# Side-chain replacements in a nanobody against lactoylglutathione lyase

The target is lactoylglutathione lyase, possibly a single domain of it, and the binder is a nanobody (VHH).

Target sequence: MLSDASVTTMLPVKDMDRARAFYEGCLGLRPSGFRPDGKFIYMVGGSTLALFPKPEGTKADHTAISFRVENIAASIEEMKRAGVKFEDYDFPGLKTVNHVCVLGAEKAAWFKDTEGNYLCLHEDLPEG

Starting design: EVQLVESGGRLVRTGGSLRLSCAASGFTSDIQALGWFRQAPGKEREVVAAIIKVPINRWHADFVKGRFTISRDNAKNTVYLQMNSLKPEDTAVYYCAAIEGSNRIRLSDVDYWGQGTQVTVSS

Predicted complex (target, then binder):
């Protein structure tokens, strides 16, 4: 039933202007505009991402979205030049080297937006 | 004031089971990691299991995988360590530990320690 439906990812933001500056300026997302209810829309690949106002922000501490990229190292360097700060981890089973962690069939890198949402880049590894 | 209070350590026989509890209170910010270390006589403390905020939720050391399980009751702010198939080499003081500010789980990164609870596994 919903396999053919489009999905909109919804992210809470405390400060819409600040959040838009990050998503447009640091991540390079192309704005699609406001909807009547006040959320702001980006078209990302074949999907929709919406920022909605929430004065308290997020209380979630999990990865909210992950962007699939072809070359994670190149994307990291480009995004660092744009001002993105990547998270580094050194837990058993979760260690980043040059911001990248290998998780089975993918490489991953994490960062936060200006609103406290956890975001991720991933690059698929060859299945073999 | 931050407090970690362990309980549940006792003498058990080889092959037995035991559940440790750690009641956590007094934190003013989110915990990055909460878990268990152990220290056998004459050895360094070593990490046993942890609950990690992002992105892996639970982690267990290889030497306890399949035998020990960490869990958390958020309503009681309590972390548990279920220990099954106990061996004499599991004999140690078990410490609850919390990390607030670090994305690492090393002894030097632990911000708060409990007093410890003794687990003794007899032959």
């Amino acid at each position: 039933m919903l396999s053919d439906a489009s999905v909109t990812t919804m992210l809470p933001v405390k400060d819409m202007d600040r959040a838009r500056a990050f998503y447009e300026g640091c991540l390079g997302l192309r704005p699609s505009g406001f909807r009547p209810d006040g959320k702001f829309i980006y078209m990302v690949g074949g999907s929709t991402l919406a920022l909605f106002p929430k004065p308290e922000g997020t209380k979630a501490d999990h990865t909210a979205i992950s962007f699939r990229v072809e070359n994670i190292a190149a994307s990291i360097e480009e995004m660092k030049r744009a001002g993105v700060k990547f998270e580094d981890y050194d837990f058993p089973g979760l260690k980043t080297v040059n911001h990248v962690c290998v998780l089975g069939a993918e490489k991953a890198a994490w960062f936060k937006d200006t609103e406290g949402n956890y975001l991720c880049l991933h690059e698929d590894l060859p299945e073999g | 004031e931050v407090q970690l209070v362990e309980s549940g350590g006792r003498l058990v026989r080889t092959g037995g089971s035991l559940r440790l509890s750690c009641a956590a209170s007094g934190f003013t910010s989110d915990i990055q990691a909460l878990g268990w270390f152990r220290q056998a006589p004459g050895k360094e403390r070593e990490v046993v299991a942890a609950i990690i905020k992002v992105p892996i939720n639970r982690w267990h050391a290889d030497f306890v995988k399949g035998r020990f399980t960490i869990s958390r009751d958020n309503a009681k702010n309590t972390v548990y360590l279920q220990m099954n198939s106990l061996k004499p080499e599991d004999t140690a003081v078990y410490y609850c530990a919390a990390i607030e500010g670090s994305n690492r789980i090393r002894l030097s990164d632990v911000d708060y320690w409990g007093q410890g609870t003794q687990v003794t596994v007899s032959s």

All structures and binding changes here are computed, with nothing measured in the lab. Residues are numbered sequentially along each chain, not by an antibody scheme.

The starting design has no reliably predicted position on the target, so its contacts cannot be assigned. It serves as the first running best, and each variant is built on the running best and compared with it.

## 1. W59L and N103W

With W59L in CDR2 and N103W in CDR3, predicted binding is essentially unchanged. One loop loses a large aromatic ring and the other gains one, but the nanobody's placement stays uncertain. Neither replacement is kept.

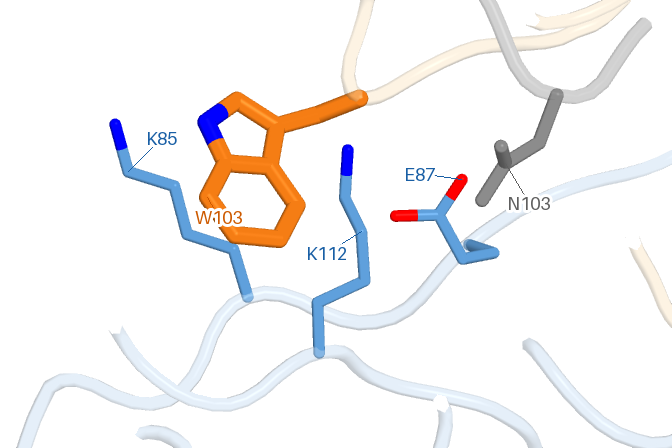
N103W near target Lys85, Glu87 and Lys112, with the old binder overlaid on the new pose, the old side chain gray, the new one orange and target residues blue. In every panel, a dashed line is a polar contact in that particular model; the discussion ignores those that don't recur across predictions.

## 2. Q32I and R104Y

Combining Q32I in CDR1 with R104Y in CDR3 is predicted to be neutral. Contacts can be assigned in this variant: binder Tyr104 rests against target Asp88, while binder Ile32 finds no consistent partner. The tyrosine contact brings no evident net gain, and the starting design stays.

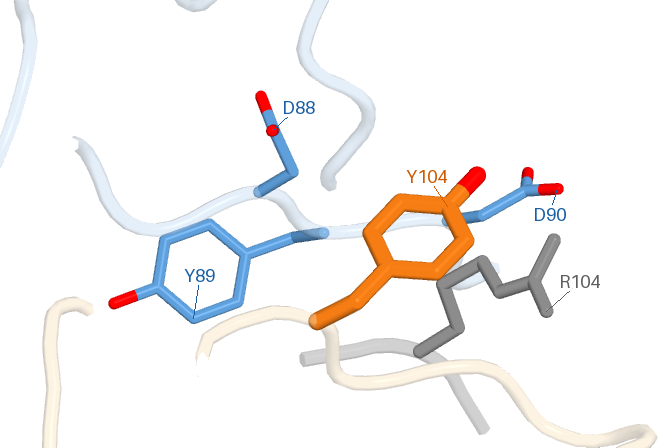
R104Y beside target Asp88, Tyr89 and Asp90, with the old binder overlaid on the new pose.

## 3. W59Q and S102Y

The variant with W59Q in CDR2 and S102Y in CDR3 ranks lower. It trades an aromatic ring for a polar amide and a small hydroxyl side chain for a phenol. With no dependable pose before or after, contacts cannot explain the drop. Both are discarded.

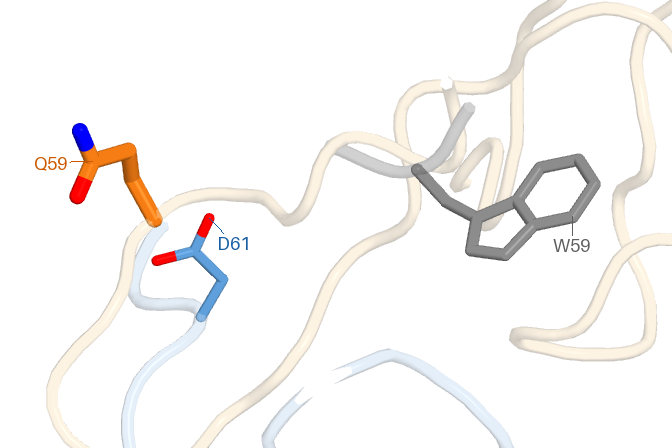
W59Q near target Asp61, with the old binder overlaid on the new pose.

## 4. I52W and N103F

With I52W in CDR2 and N103F in CDR3, computed binding goes down. Adding aromatic bulk to both loops does not settle the nanobody on a site, and the pair is dropped.

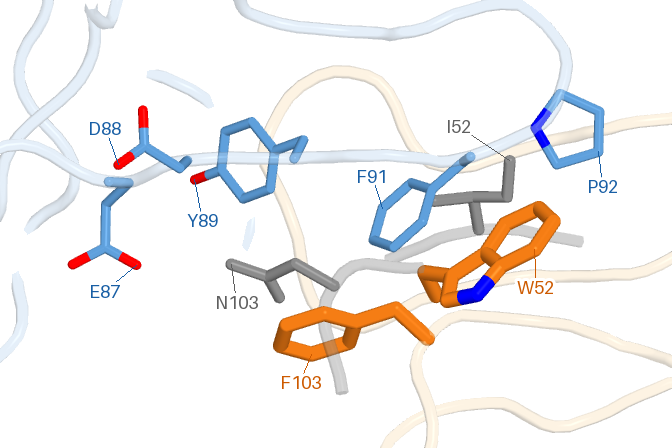
N103F and I52W with target Glu87, Asp88, Tyr89, Phe91 and Pro92.

## 5. I52L and E100K

Pairing I52L in CDR2 with E100K in CDR3 is predicted to be deleterious. The first only moves a hydrophobic branch, whereas the second reverses a charge. Placement remains unresolved, so neither can be singled out, and the variant is set aside.

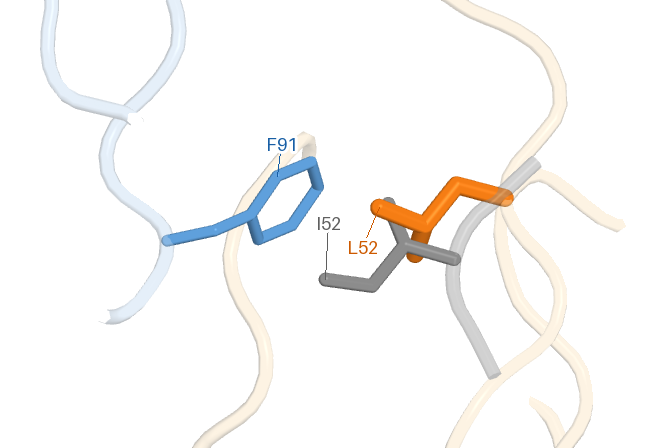
I52L beside target Phe91.

## 6. I52E and I105M

With I52E in CDR2 and I105M in CDR3, predicted binding is reduced. Two branched hydrophobic side chains give way to an acid and a flexible thioether. No trustworthy contacts show which matters, and the running best holds.

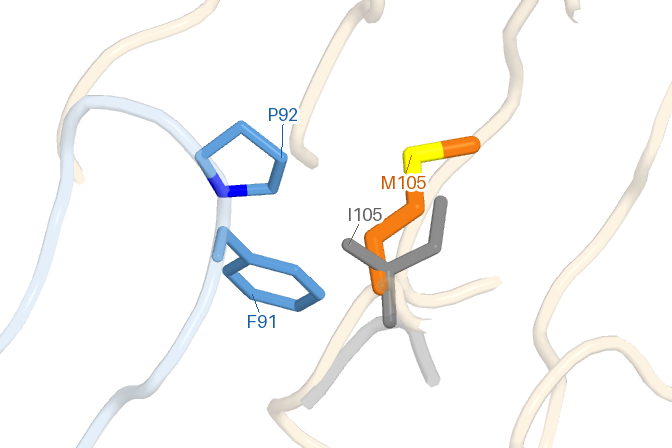
I105M beside target Phe91 and Pro92.

## 7. Q32L and V54M

The variant carrying Q32L in CDR1 and V54M in CDR2 ranks about level with the running best. Unlike its parent, it has readable contacts: binder Met54 lies against target Trp110 and Tyr118, and its backbone hydrogen-bonds to target Tyr89. Binder Leu32 has no lasting contact. Methionine generally suits aromatic surfaces, but the pair shows no advantage and is not kept.

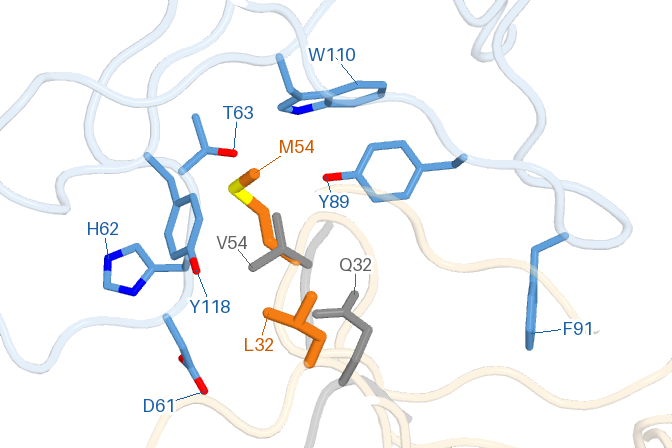
V54M and Q32L with target residues including Tyr89, Trp110 and Tyr118.

## 8. P55V and W59L

Making P55V and W59L, both in CDR2, is predicted to weaken binding. Losing proline may loosen the loop, and losing tryptophan removes a broad aromatic face, but no reliable pose supports either explanation. The starting design remains the running best.

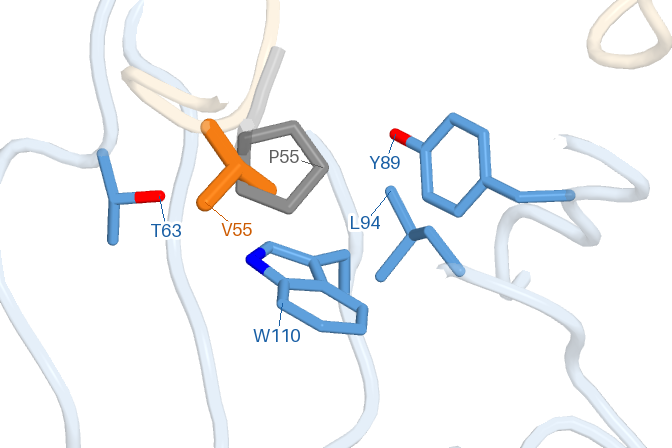
P55V among target Thr63, Tyr89, Leu94 and Trp110.

## 9. Q32R and R104S

With Q32R in CDR1 and R104S in CDR3, computed binding goes up sharply. The previously unplaced nanobody now has a defined position. Binder Arg32 forms a salt bridge with target Glu87, despite lying close to the positive charge of target Lys112. Binder Ser104 only grazes target Asp90.

Arginine offers a charge pairing that isoleucine and leucine at binder position 32 cannot, and the small serine may let CDR3 fit more easily. Their contributions are not separated, and both are carried forward.

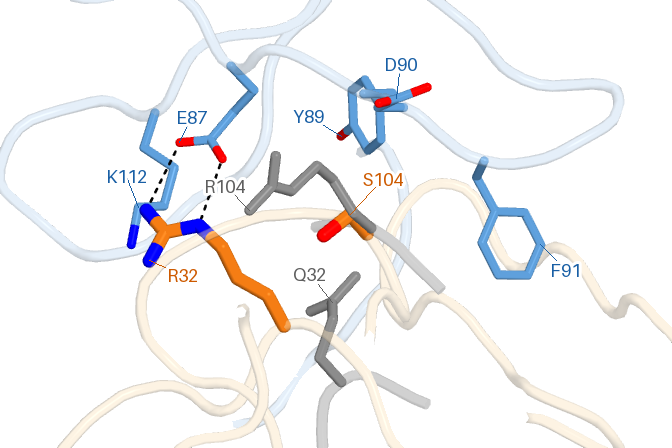
Q32R and R104S with target Glu87, Tyr89, Asp90, Phe91 and Lys112.

## 10. I52L and N57S

Adding I52L and N57S in CDR2 improves predicted binding. Binder Leu52 sits against target Tyr89 and Phe91, just as isoleucine does. Binder Asn57 contacts target Phe91 and Leu94, while its serine replacement keeps only Phe91.

Neither position gains a partner, so the contacts leave the improvement unexplained, though a better fit around the aromatic rings is possible. I52L also appears in lower-ranking variant 5, so the accompanying residues evidently matter. Both replacements join the running best.

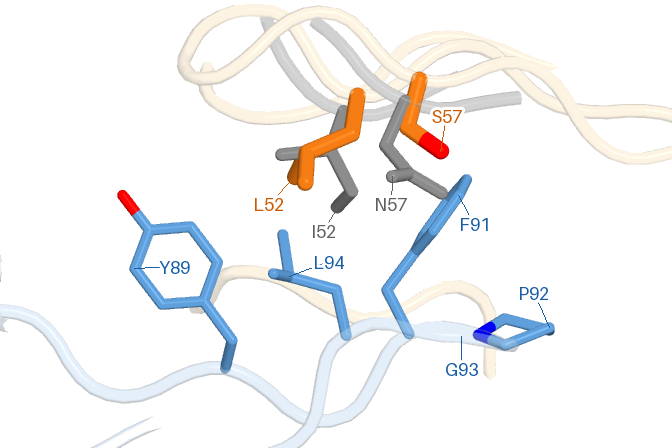
I52L and N57S with target Tyr89, Phe91, Pro92, Gly93 and Leu94.

## 11. I56R and N103S

The combination of I56R in CDR2 and N103S in CDR3 ranks lower. Binder position 56 makes no consistent contact with either side chain. Binder Asn103, however, hydrogen-bonds to target Glu87 and the backbone of target Asp88, rests on target Tyr89, and pairs backbone to backbone with target Asp90. The shorter serine merely brushes target Phe86, Glu87 and Asp88.

Elsewhere, binder Ile105 leaves target Phe91 for Tyr89 and gains backbone hydrogen bonds with target Asp88 and Asp90. Binder Asp30 loses its salt bridge to target Lys112, and binder Ser104 loses its packing against target Asp90. The new contacts apparently fail to make up for the lost ones, and the variant is dropped.

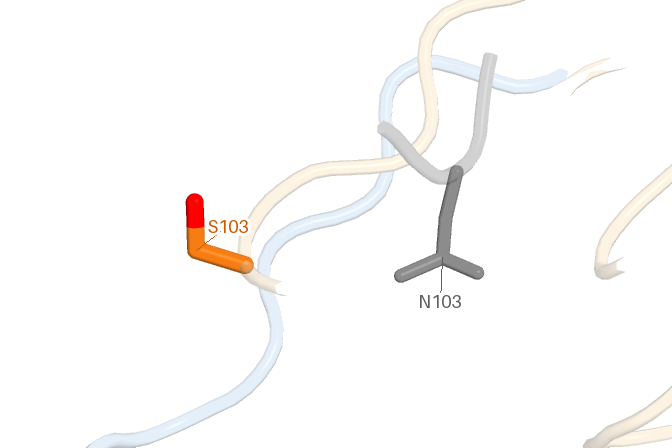
N103S with the old binder overlaid on the new pose and no target residue near enough to draw.

## 12. K53R and N103S

Together, K53R in CDR2 and N103S in CDR3 are predicted to be strongly deleterious. Binder Arg53 touches target Asp61 as lysine does, but the network around binder Asn103 gives way to a backbone hydrogen bond between the serine and target Asp88.

The pose also shifts. Binder Leu52, Val54 and Ser57 lose target Tyr89, Asp61 and Phe91, respectively, while binder Val54 picks up target Trp110 and binder Ile105 gains target Asp88 and Tyr89. N103S is common to this variant and the previous one, making it a likely contributor, although it is not tested alone. Neither replacement is kept.

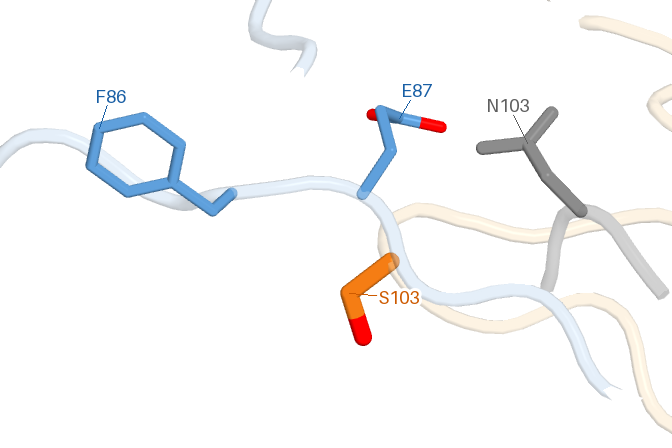
N103S near target Phe86 and Glu87, with the old binder overlaid on the new pose.

## 13. R32N and L52M

With R32N in CDR1 and L52M in CDR2, computed binding falls steeply. The nanobody can no longer be placed reliably. Short, neutral asparagine cannot reproduce the salt bridge from binder Arg32 to target Glu87, and methionine may fit target Tyr89 and Phe91 less well than leucine. Either could contribute, and both are rejected.

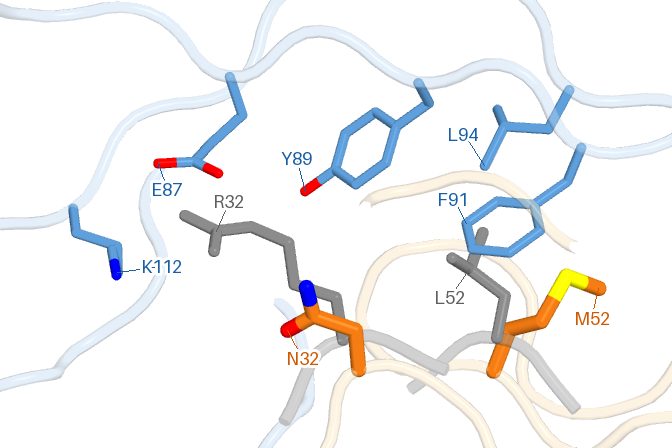
L52M and R32N with target Glu87, Tyr89, Phe91, Leu94 and Lys112.

## 14. D30Y and S104G

The variant with D30Y in CDR1 and S104G in CDR3 ranks far lower. Binder Asp30 forms a salt bridge with target Lys112, which tyrosine only skims. Binder Ser104 sits against target Asp90, which glycine scarcely reaches. The lost charge pair is a plausible cause, as is a looser CDR3. The running best is unchanged.

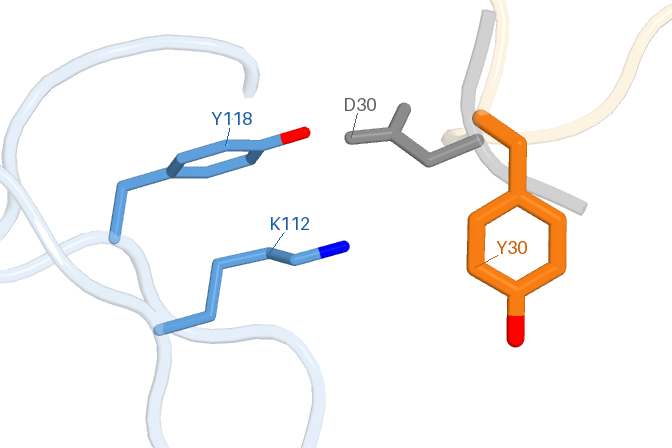
D30Y beside target Lys112 and Tyr118.

## 15. I56R and R58M

Introducing I56R and R58M in CDR2 is predicted to strengthen binding. Binder position 56 has no steady partner before or after, and binder position 58 only brushes target Phe91 as either arginine or methionine. In effect, a positive charge moves along the loop, but direct contacts do not explain the gain. Both replacements are carried forward.

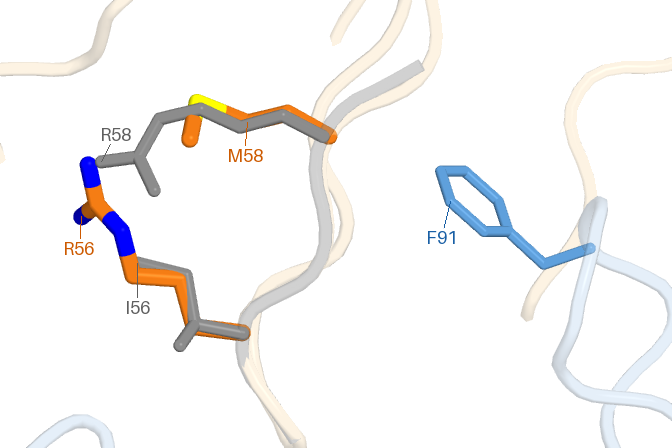
R58M and I56R with target Phe91.

## The resulting design

Variant 15 is the overall best and ranks far higher than the start, with a confidently predicted interface. It carries Q32R, I52L, I56R, N57S, R58M and R104S.

Final design: EVQLVESGGRLVRTGGSLRLSCAASGFTSDIRALGWFRQAPGKEREVVAAILKVPRSMWHADFVKGRFTISRDNAKNTVYLQMNSLKPEDTAVYYCAAIEGSNSIRLSDVDYWGQGTQVTVSS

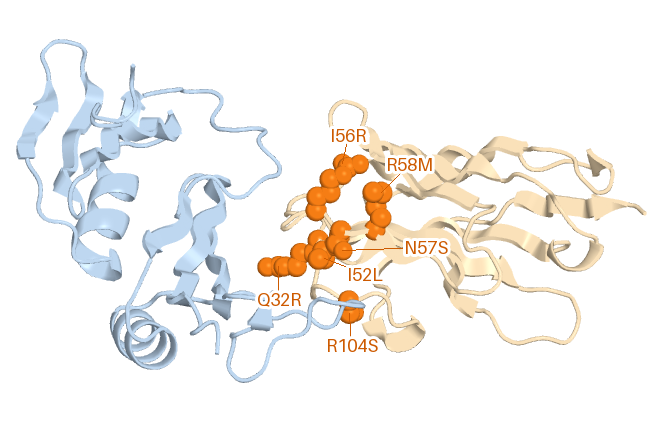
The whole final complex, with the target pale blue, the binder pale orange and side chains that differ from the start as orange spheres.

## What this target wants from a binder

The modelled site consists mostly of target loops, with strand residues Trp110, Lys112 and Tyr118 alongside. Because every variant pairs two replacements, preferences at single positions are inferences.

In CDR1, the predictions favor complementary charges: an acid at binder position 30 for target Lys112, and arginine at binder position 32 for target Glu87. Binder Asp30 also hydrogen-bonds to target Tyr118.

In CDR2, they favor hydrophobic cover for the target's aromatic patch. Binder Leu52 spans target Tyr89 and Phe91, with binder Ala50, the small Ser57 and the aromatic Trp59 also surrounding the latter. Binder Val54 meets target Asp61, His62 and Tyr118, and binder Pro55 meets target Tyr89, Leu94 and Trp110. Binder Lys53 and framework Asn74 also contact target Asp61.

In CDR3, they favor asparagine at binder position 103 for hydrogen bonds along the target's acidic loop, serine at 104, a hydrophobic Ile105 against target Phe91 and Pro92, and a positive Arg106 paired with target Asp90.

The predictions argue against removing the CDR1 charges or shortening binder Asn103, and none of the variants that introduce an aromatic side chain ranks higher.